A β-strand poses a two-part chemical problem for a binder: its backbone amides and carbonyls need hydrogen-bond partners, while its side chains, some greasy and some polar, need compatible neighbours. Such a strand, flanked by helices and loops, formed this site on the DarT1-associated NADAR antitoxin family protein from Alphaproteobacteria. All structures and binding effects described here were predicted, not measured, and may be mistaken.

The target sequence, possibly one domain of the protein, was: MSEDILGQQLSAFNLTFHTKNRRREIAVECAFQASKAFENGGPYLDLLDANPVDAKRDERLQRSGILTGFEFFGQRWALEPQTAFYDWIYINALHLRPKLAQEAMAYDVFTDIAFNPAKSINCQASAVALYVSLRRRDVIEEALGSRENYLEMVHGAKIASASQREEPQGSLF

The starting design, an 83-residue minibinder, was: RKERREYEATLYVVLADGTVFEFRAKIPQDLDERELEEEEFEGHFFMRRRLKGKKITKEVLREIFKEFLKEFRKAIRKYRRRR

The binder's first and third strands made backbone hydrogen bonds to the target strand running from Asp108 to Ala114. Each variant was built on, and compared with, the baseline, meaning the best design up to that point.

The first variant was Leu36Val, in the binder's first helix, where leucine only grazed target Phe115. Bearing this substitution, the binder was predicted to bind less strongly. No reliable pose emerged, and so faint a contact hardly explained the loss. Valine's β-branched side chain may have suited the helix poorly.

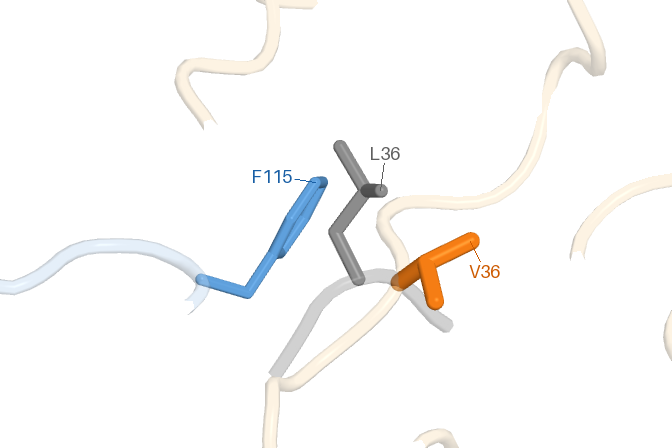
Leu36Val is shown beside target Phe115, with the old side chain gray, the new one orange and target residues blue. Here and below, any dashes link polar atoms that lie close in one sampled model; the text follows the consensus of the predictions, so the two can differ.

In Tyr12Arg + Ala16Leu, the first-strand tyrosine had paired with the backbone of target Asp112 and rested on Cys123, while the loop alanine had paired with Asp108 and touched Val132. As a result of these mutations, predicted affinity held about level. Arg12 kept tyrosine's contacts and added hydrogen bonds to the backbone of target Ser120 and Asn122. Leu16 reached further along a target helix but lost the Asp108 pairing, so gains and costs may have cancelled.

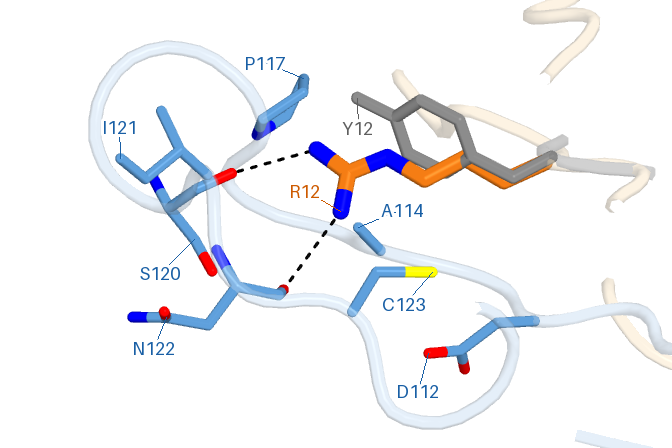
Tyr12Arg is shown with target Asp112, Ser120, Asn122 and Cys123.

Leu51Pro replaced a loop leucine that just brushed target Asp108. Relative to the baseline, it was likely detrimental to binding, and no dependable pose was found. Proline lacks an amide hydrogen and restricts the backbone, which may have distorted the loop after the third strand.

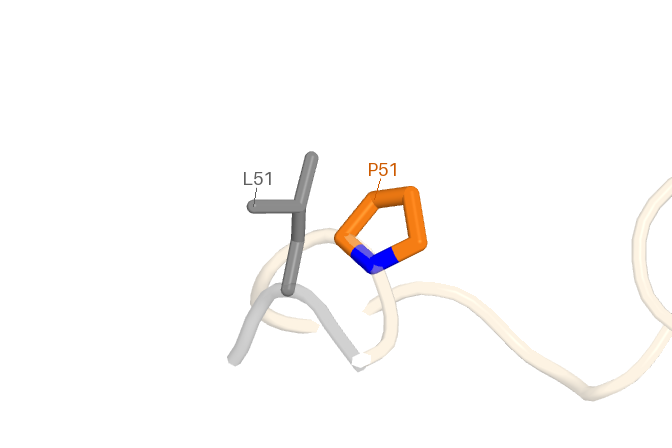
Leu51Pro is shown, with no target residue near enough to draw.

Ala16Leu + Phe45His changed the alanine beside target Asp108 and Val132, and a loop phenylalanine in slight contact with Thr111 and Asp112. For the binder carrying both, the modelled association was on par with the baseline. Leu16 lay against target Phe110, Ala129, Val132 and Arg136, and His45 met Ile113. Binder Val14 lost touch with Ala129, so packing seemed partly redistributed.

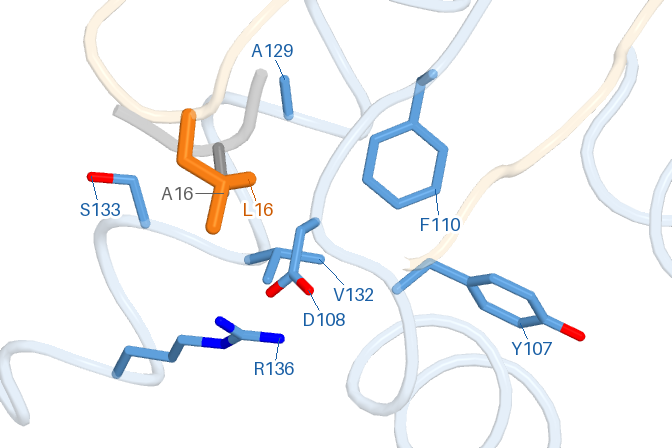
Ala16Leu is shown with target Asp108, Phe110, Ala129, Val132 and Arg136.

Val14Asp + Arg49Glu altered both pairing strands. Valine had bonded to the backbone of target Phe110 and nestled against Ala125, Ser126 and Ala129, whereas arginine had only skimmed Glu3 and Tyr107. In the calculation, the pair appeared to compromise binding severely, leaving no trustworthy pose. Burying a carboxylate in valine's largely nonpolar niche was a plausible cause, though Glu49 could also have contributed.

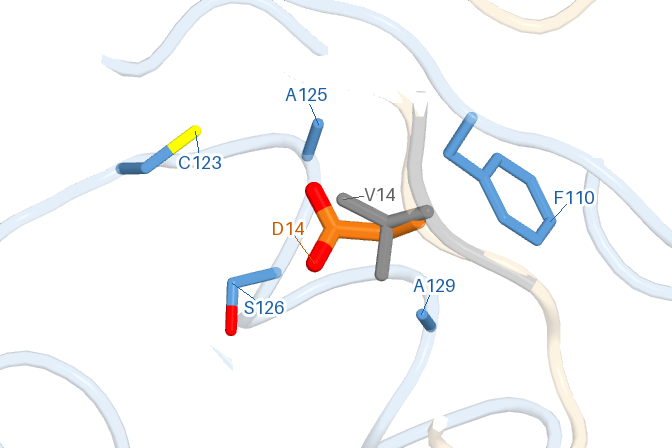
Val14Asp is shown with target Phe110, Ala125, Ser126 and Ala129.

Glu39Ala + Arg49Ser removed a first-helix glutamate lying on target Phe13, along with that same lightly engaged arginine. In this variant, the binder's predicted hold was essentially unchanged. The pose shifted: Ala39 met target Phe115, Ser49 made only glancing contacts, and binder Arg48 paired with the backbone of Val109. Neither original side chain seemed essential.

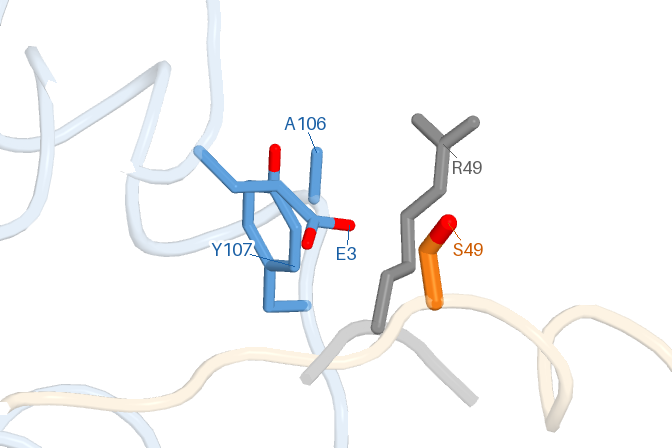
Arg49Ser is shown with target Glu3, Ala106 and Tyr107.

His44Gln + Phe72His changed a loop histidine with no consistent target contact and a second-helix phenylalanine resting on target Phe115. With these substitutions, the binder was expected to bind about as strongly as before. Gln44 hydrogen-bonded to target Gln124, and His72 kept a ring against Phe115. An exposed hydrogen bond often gains little, because it merely replaces one to water.

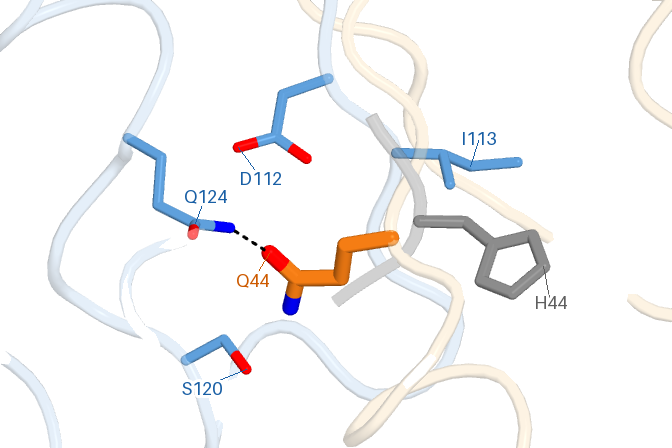
His44Gln is shown with target Asp112, Ile113, Ser120 and Gln124.

Phe41Asp + Glu42Ser replaced two first-helix residues, neither in steady contact with the target. As a result, predicted affinity increased, and this variant became the baseline. Asp41 formed a salt bridge with target Lys56, made a backbone hydrogen bond to Ser11 and lay against Phe13, while Ser42 scarcely reached Gln8. Binder Glu40 also gained a bond to the backbone of Phe115. Pairing an acid with the lysine plausibly helped, but the two mutations were never separated.

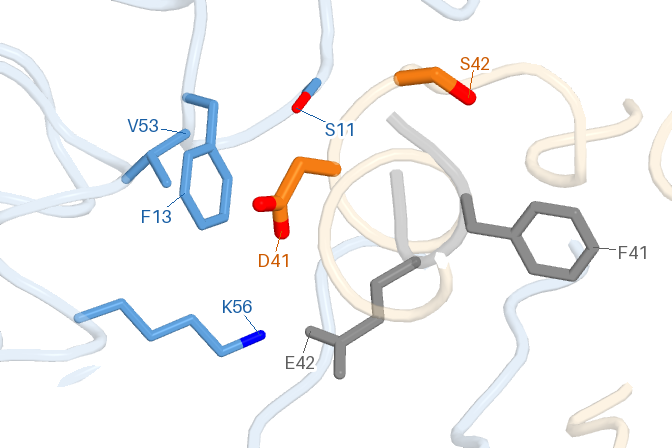
Phe41Asp + Glu42Ser is shown with target Ser11, Phe13 and Lys56, the old binder laid onto the new pose.

Next came Ala16Leu + Arg49Phe. In the new baseline, alanine made backbone hydrogen bonds with target Asp108 and Ser133, and arginine with Asp108 and Val109. The combination was likely beneficial for binding and was carried forward. Phe49 preserved the pairing and laid its ring on target Thr111, while Leu16 traded its Asp108 bond for packing on Asp108, Ala129, Val132 and Arg136. Leu16 had featured in two neutral variants, which pointed toward Phe49, although the baseline had changed since then.

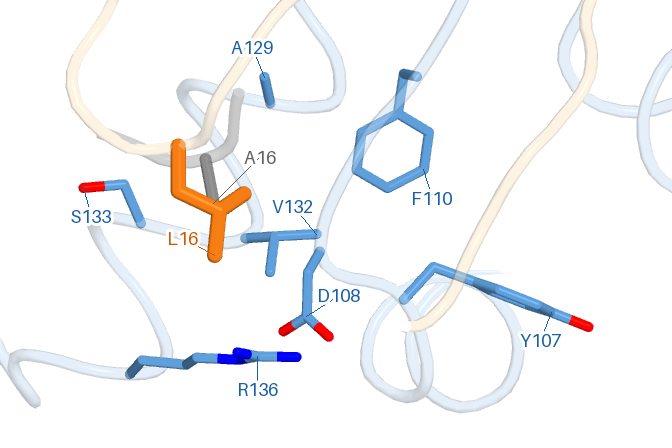
Ala16Leu is shown with target Asp108, Ala129, Val132, Ser133 and Arg136.

Phe68Leu + Lys74Tyr lay in the second helix, where phenylalanine leaned on target Ile113 and lysine had no lasting contact. For this binder, the computed association roughly matched the baseline. Leu68 touched both Thr111 and Ile113, and Tyr74 just reached target Met1. An aromatic ring at position 68 seemed dispensable.

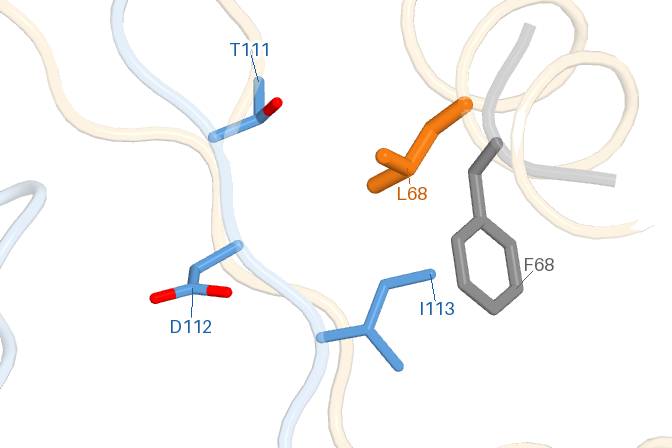
Phe68Leu is shown with target Thr111, Asp112 and Ile113.

Val13Gln + Phe49Glu replaced two strand residues that both rested on target Thr111. By the prediction, the pair appeared to weaken binding greatly. Gln13 still touched Thr111, and Glu49 retained the backbone pairing but lost its Thr111 contact. Polar groups probably made poor substitutes for hydrophobic cover here, and Glu49 may have been repelled by target Asp108. Glutamate at 49 had now accompanied two large losses, though never alone.

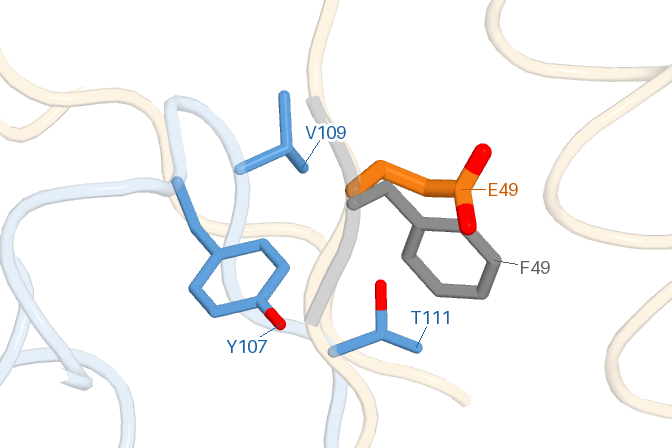
Phe49Glu is shown with target Tyr107, Val109 and Thr111.

In Glu40Leu + Arg48Pro, the first-helix glutamate had contacted target Ala114 and Phe115, and the third-strand arginine Glu3, Leu6, Tyr107 and Phe110, each also making a hydrogen bond to target backbone. The variant's modelled grip was about the same. Both bonds vanished, but Leu40 packed against Ile113 and Phe115, and Pro48 retained Leu6, Tyr107 and Phe110. Nonpolar contact apparently sufficed at these positions.

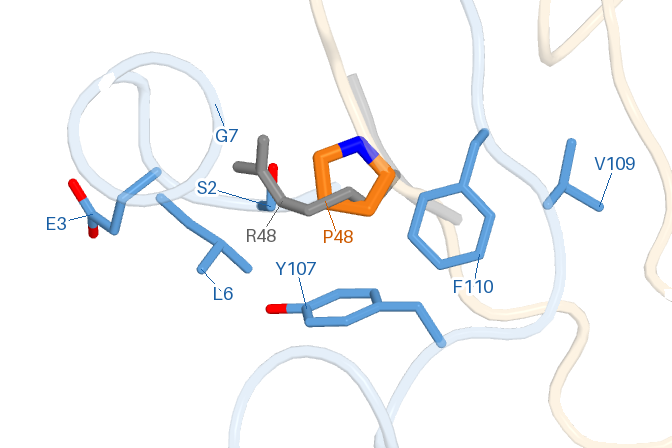
Arg48Pro is shown with target Glu3, Leu6, Tyr107 and Phe110.

Leu51Lys changed a leucine that by now made a backbone hydrogen bond to target Asp108 and packed against Asp108 and Val109. Bearing lysine, the binder was predicted to bind less strongly. Lys51 kept the Asp108 contacts but formed no salt bridge and lost Val109. Together with the proline result, this suggested that leucine both suited the loop and supplied useful hydrophobic cover.

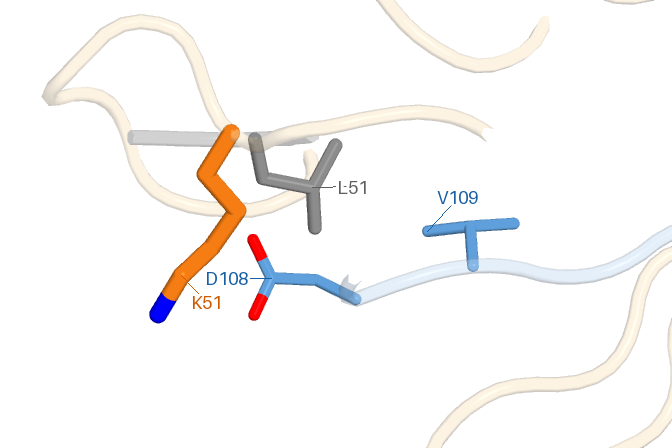
Leu51Lys is shown with target Asp108 and Val109.

Phe68Thr returned to the phenylalanine on target Ile113. With this single mutation, computed affinity rose, and the variant became the baseline. Thr68 stayed against Ile113 and added a hydrogen bond to target Thr111, although contacts elsewhere also shifted. Threonine offers both a methyl and a hydroxyl, so it could plausibly serve the nonpolar and the polar neighbour at once, as phenylalanine and leucine could not.

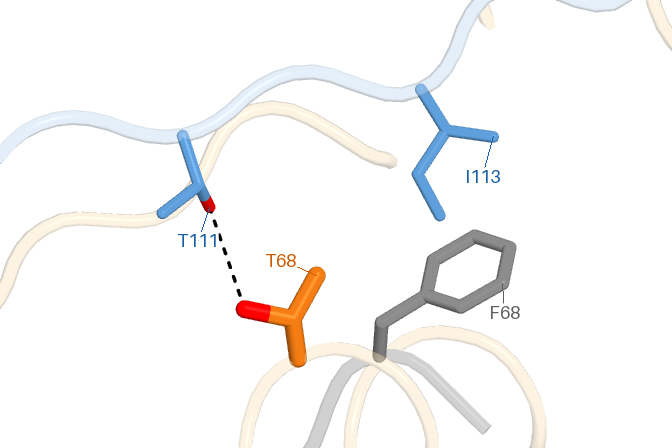
Phe68Thr is shown with target Thr111 and Ile113.

Tyr12Arg + Met47Gln altered strand residues whose backbones paired with target Asp112 and Thr111, respectively. The pair was likely favorable for binding and was kept. Both pairings survived, and Arg12 restored a Cys123 contact that tyrosine had lost earlier. These small changes did not clearly explain the gain. Arginine's charge may have complemented Asp112, but no salt bridge appeared, and Arg12 had previously been part of a neutral variant.

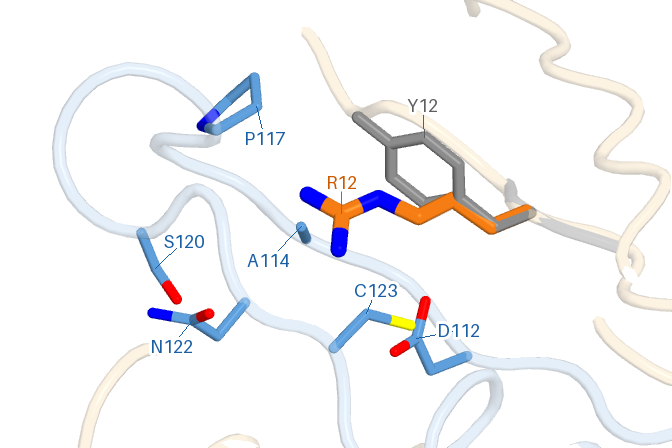
Tyr12Arg is shown with target Asp112, Ser120, Asn122 and Cys123.

Glu33Arg + Arg50Pro replaced a first-helix glutamate grazing target Asn116 and a loop arginine that bonded to the backbone of Ala106 and lay on Tyr107. The predicted association was comparable to the baseline, which stayed in place. Arg33 bonded to the backbone of target Phe115, and Pro50 kept only Tyr107. Salt bridges from binder Glu37 to Lys56 and Glu38 to Arg57 were lost, perhaps offsetting any gain.

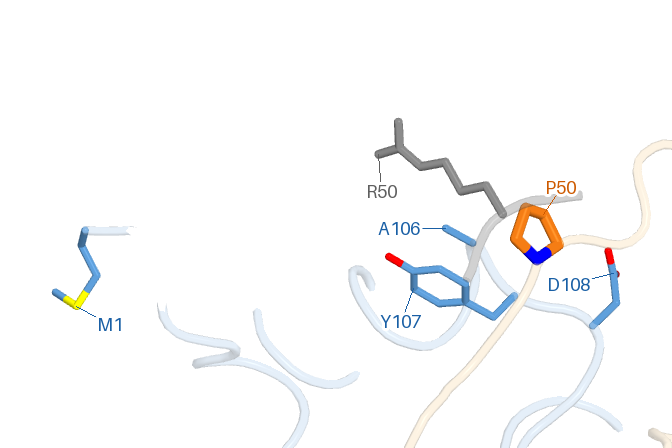
Arg50Pro is shown with target Ala106, Tyr107 and Asp108.

The best design overall therefore carried Tyr12Arg + Ala16Leu + Phe41Asp + Glu42Ser + Met47Gln + Arg49Phe + Phe68Thr. It was predicted to bind far better than the starting design, with a confidently modelled interface.

Its sequence was: RKERREYEATLRVVLLDGTVFEFRAKIPQDLDERELEEEEDSGHFFQRFRLKGKKITKEVLREIFKETLKEFRKAIRKYRRRR

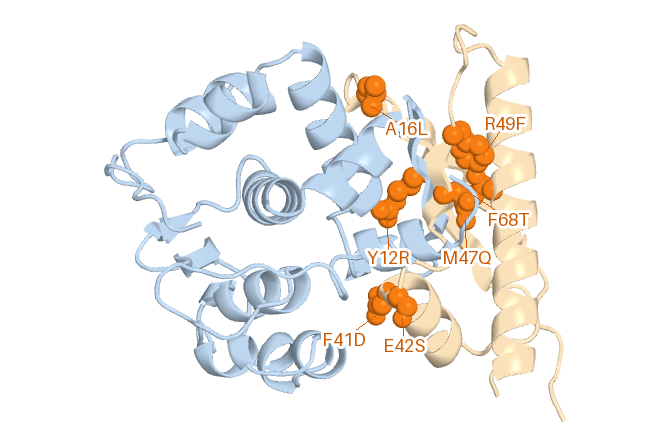
The final complex is shown with the target pale blue, the binder pale orange and side chains that differ from the start as orange spheres.

The predictions favored a binder that paired with the target strand through backbone bonds from positions 10, 12, 14, 47 and 49, then covered the neighbouring side chains. The preferred cover was mostly hydrophobic: Val14 against target Ala125 and Ser126, Val13 and Phe49 over Thr111, and Leu51 on Val109. Leu16 fitted along the target helix near Val132, Phe46 sat against Leu10, Phe110 and Val128, and Tyr7, Leu36 and Phe72 gathered around Phe115.

Polar side chains were favored where a partner lay ready. The clearest case was Thr68, bonding to target Thr111 while touching Ile113. Acids at 37, 38 and 41 faced Lys56 and Arg57, and Arg12 and Gln47 were favored as a pair.

The predictions argued against valine at 36 and proline or lysine at 51. The largest predicted losses came from paired mutations, so the advice they supported applied jointly: avoid acids at 14 and 49 and glutamine at 13, and keep those strand positions nonpolar.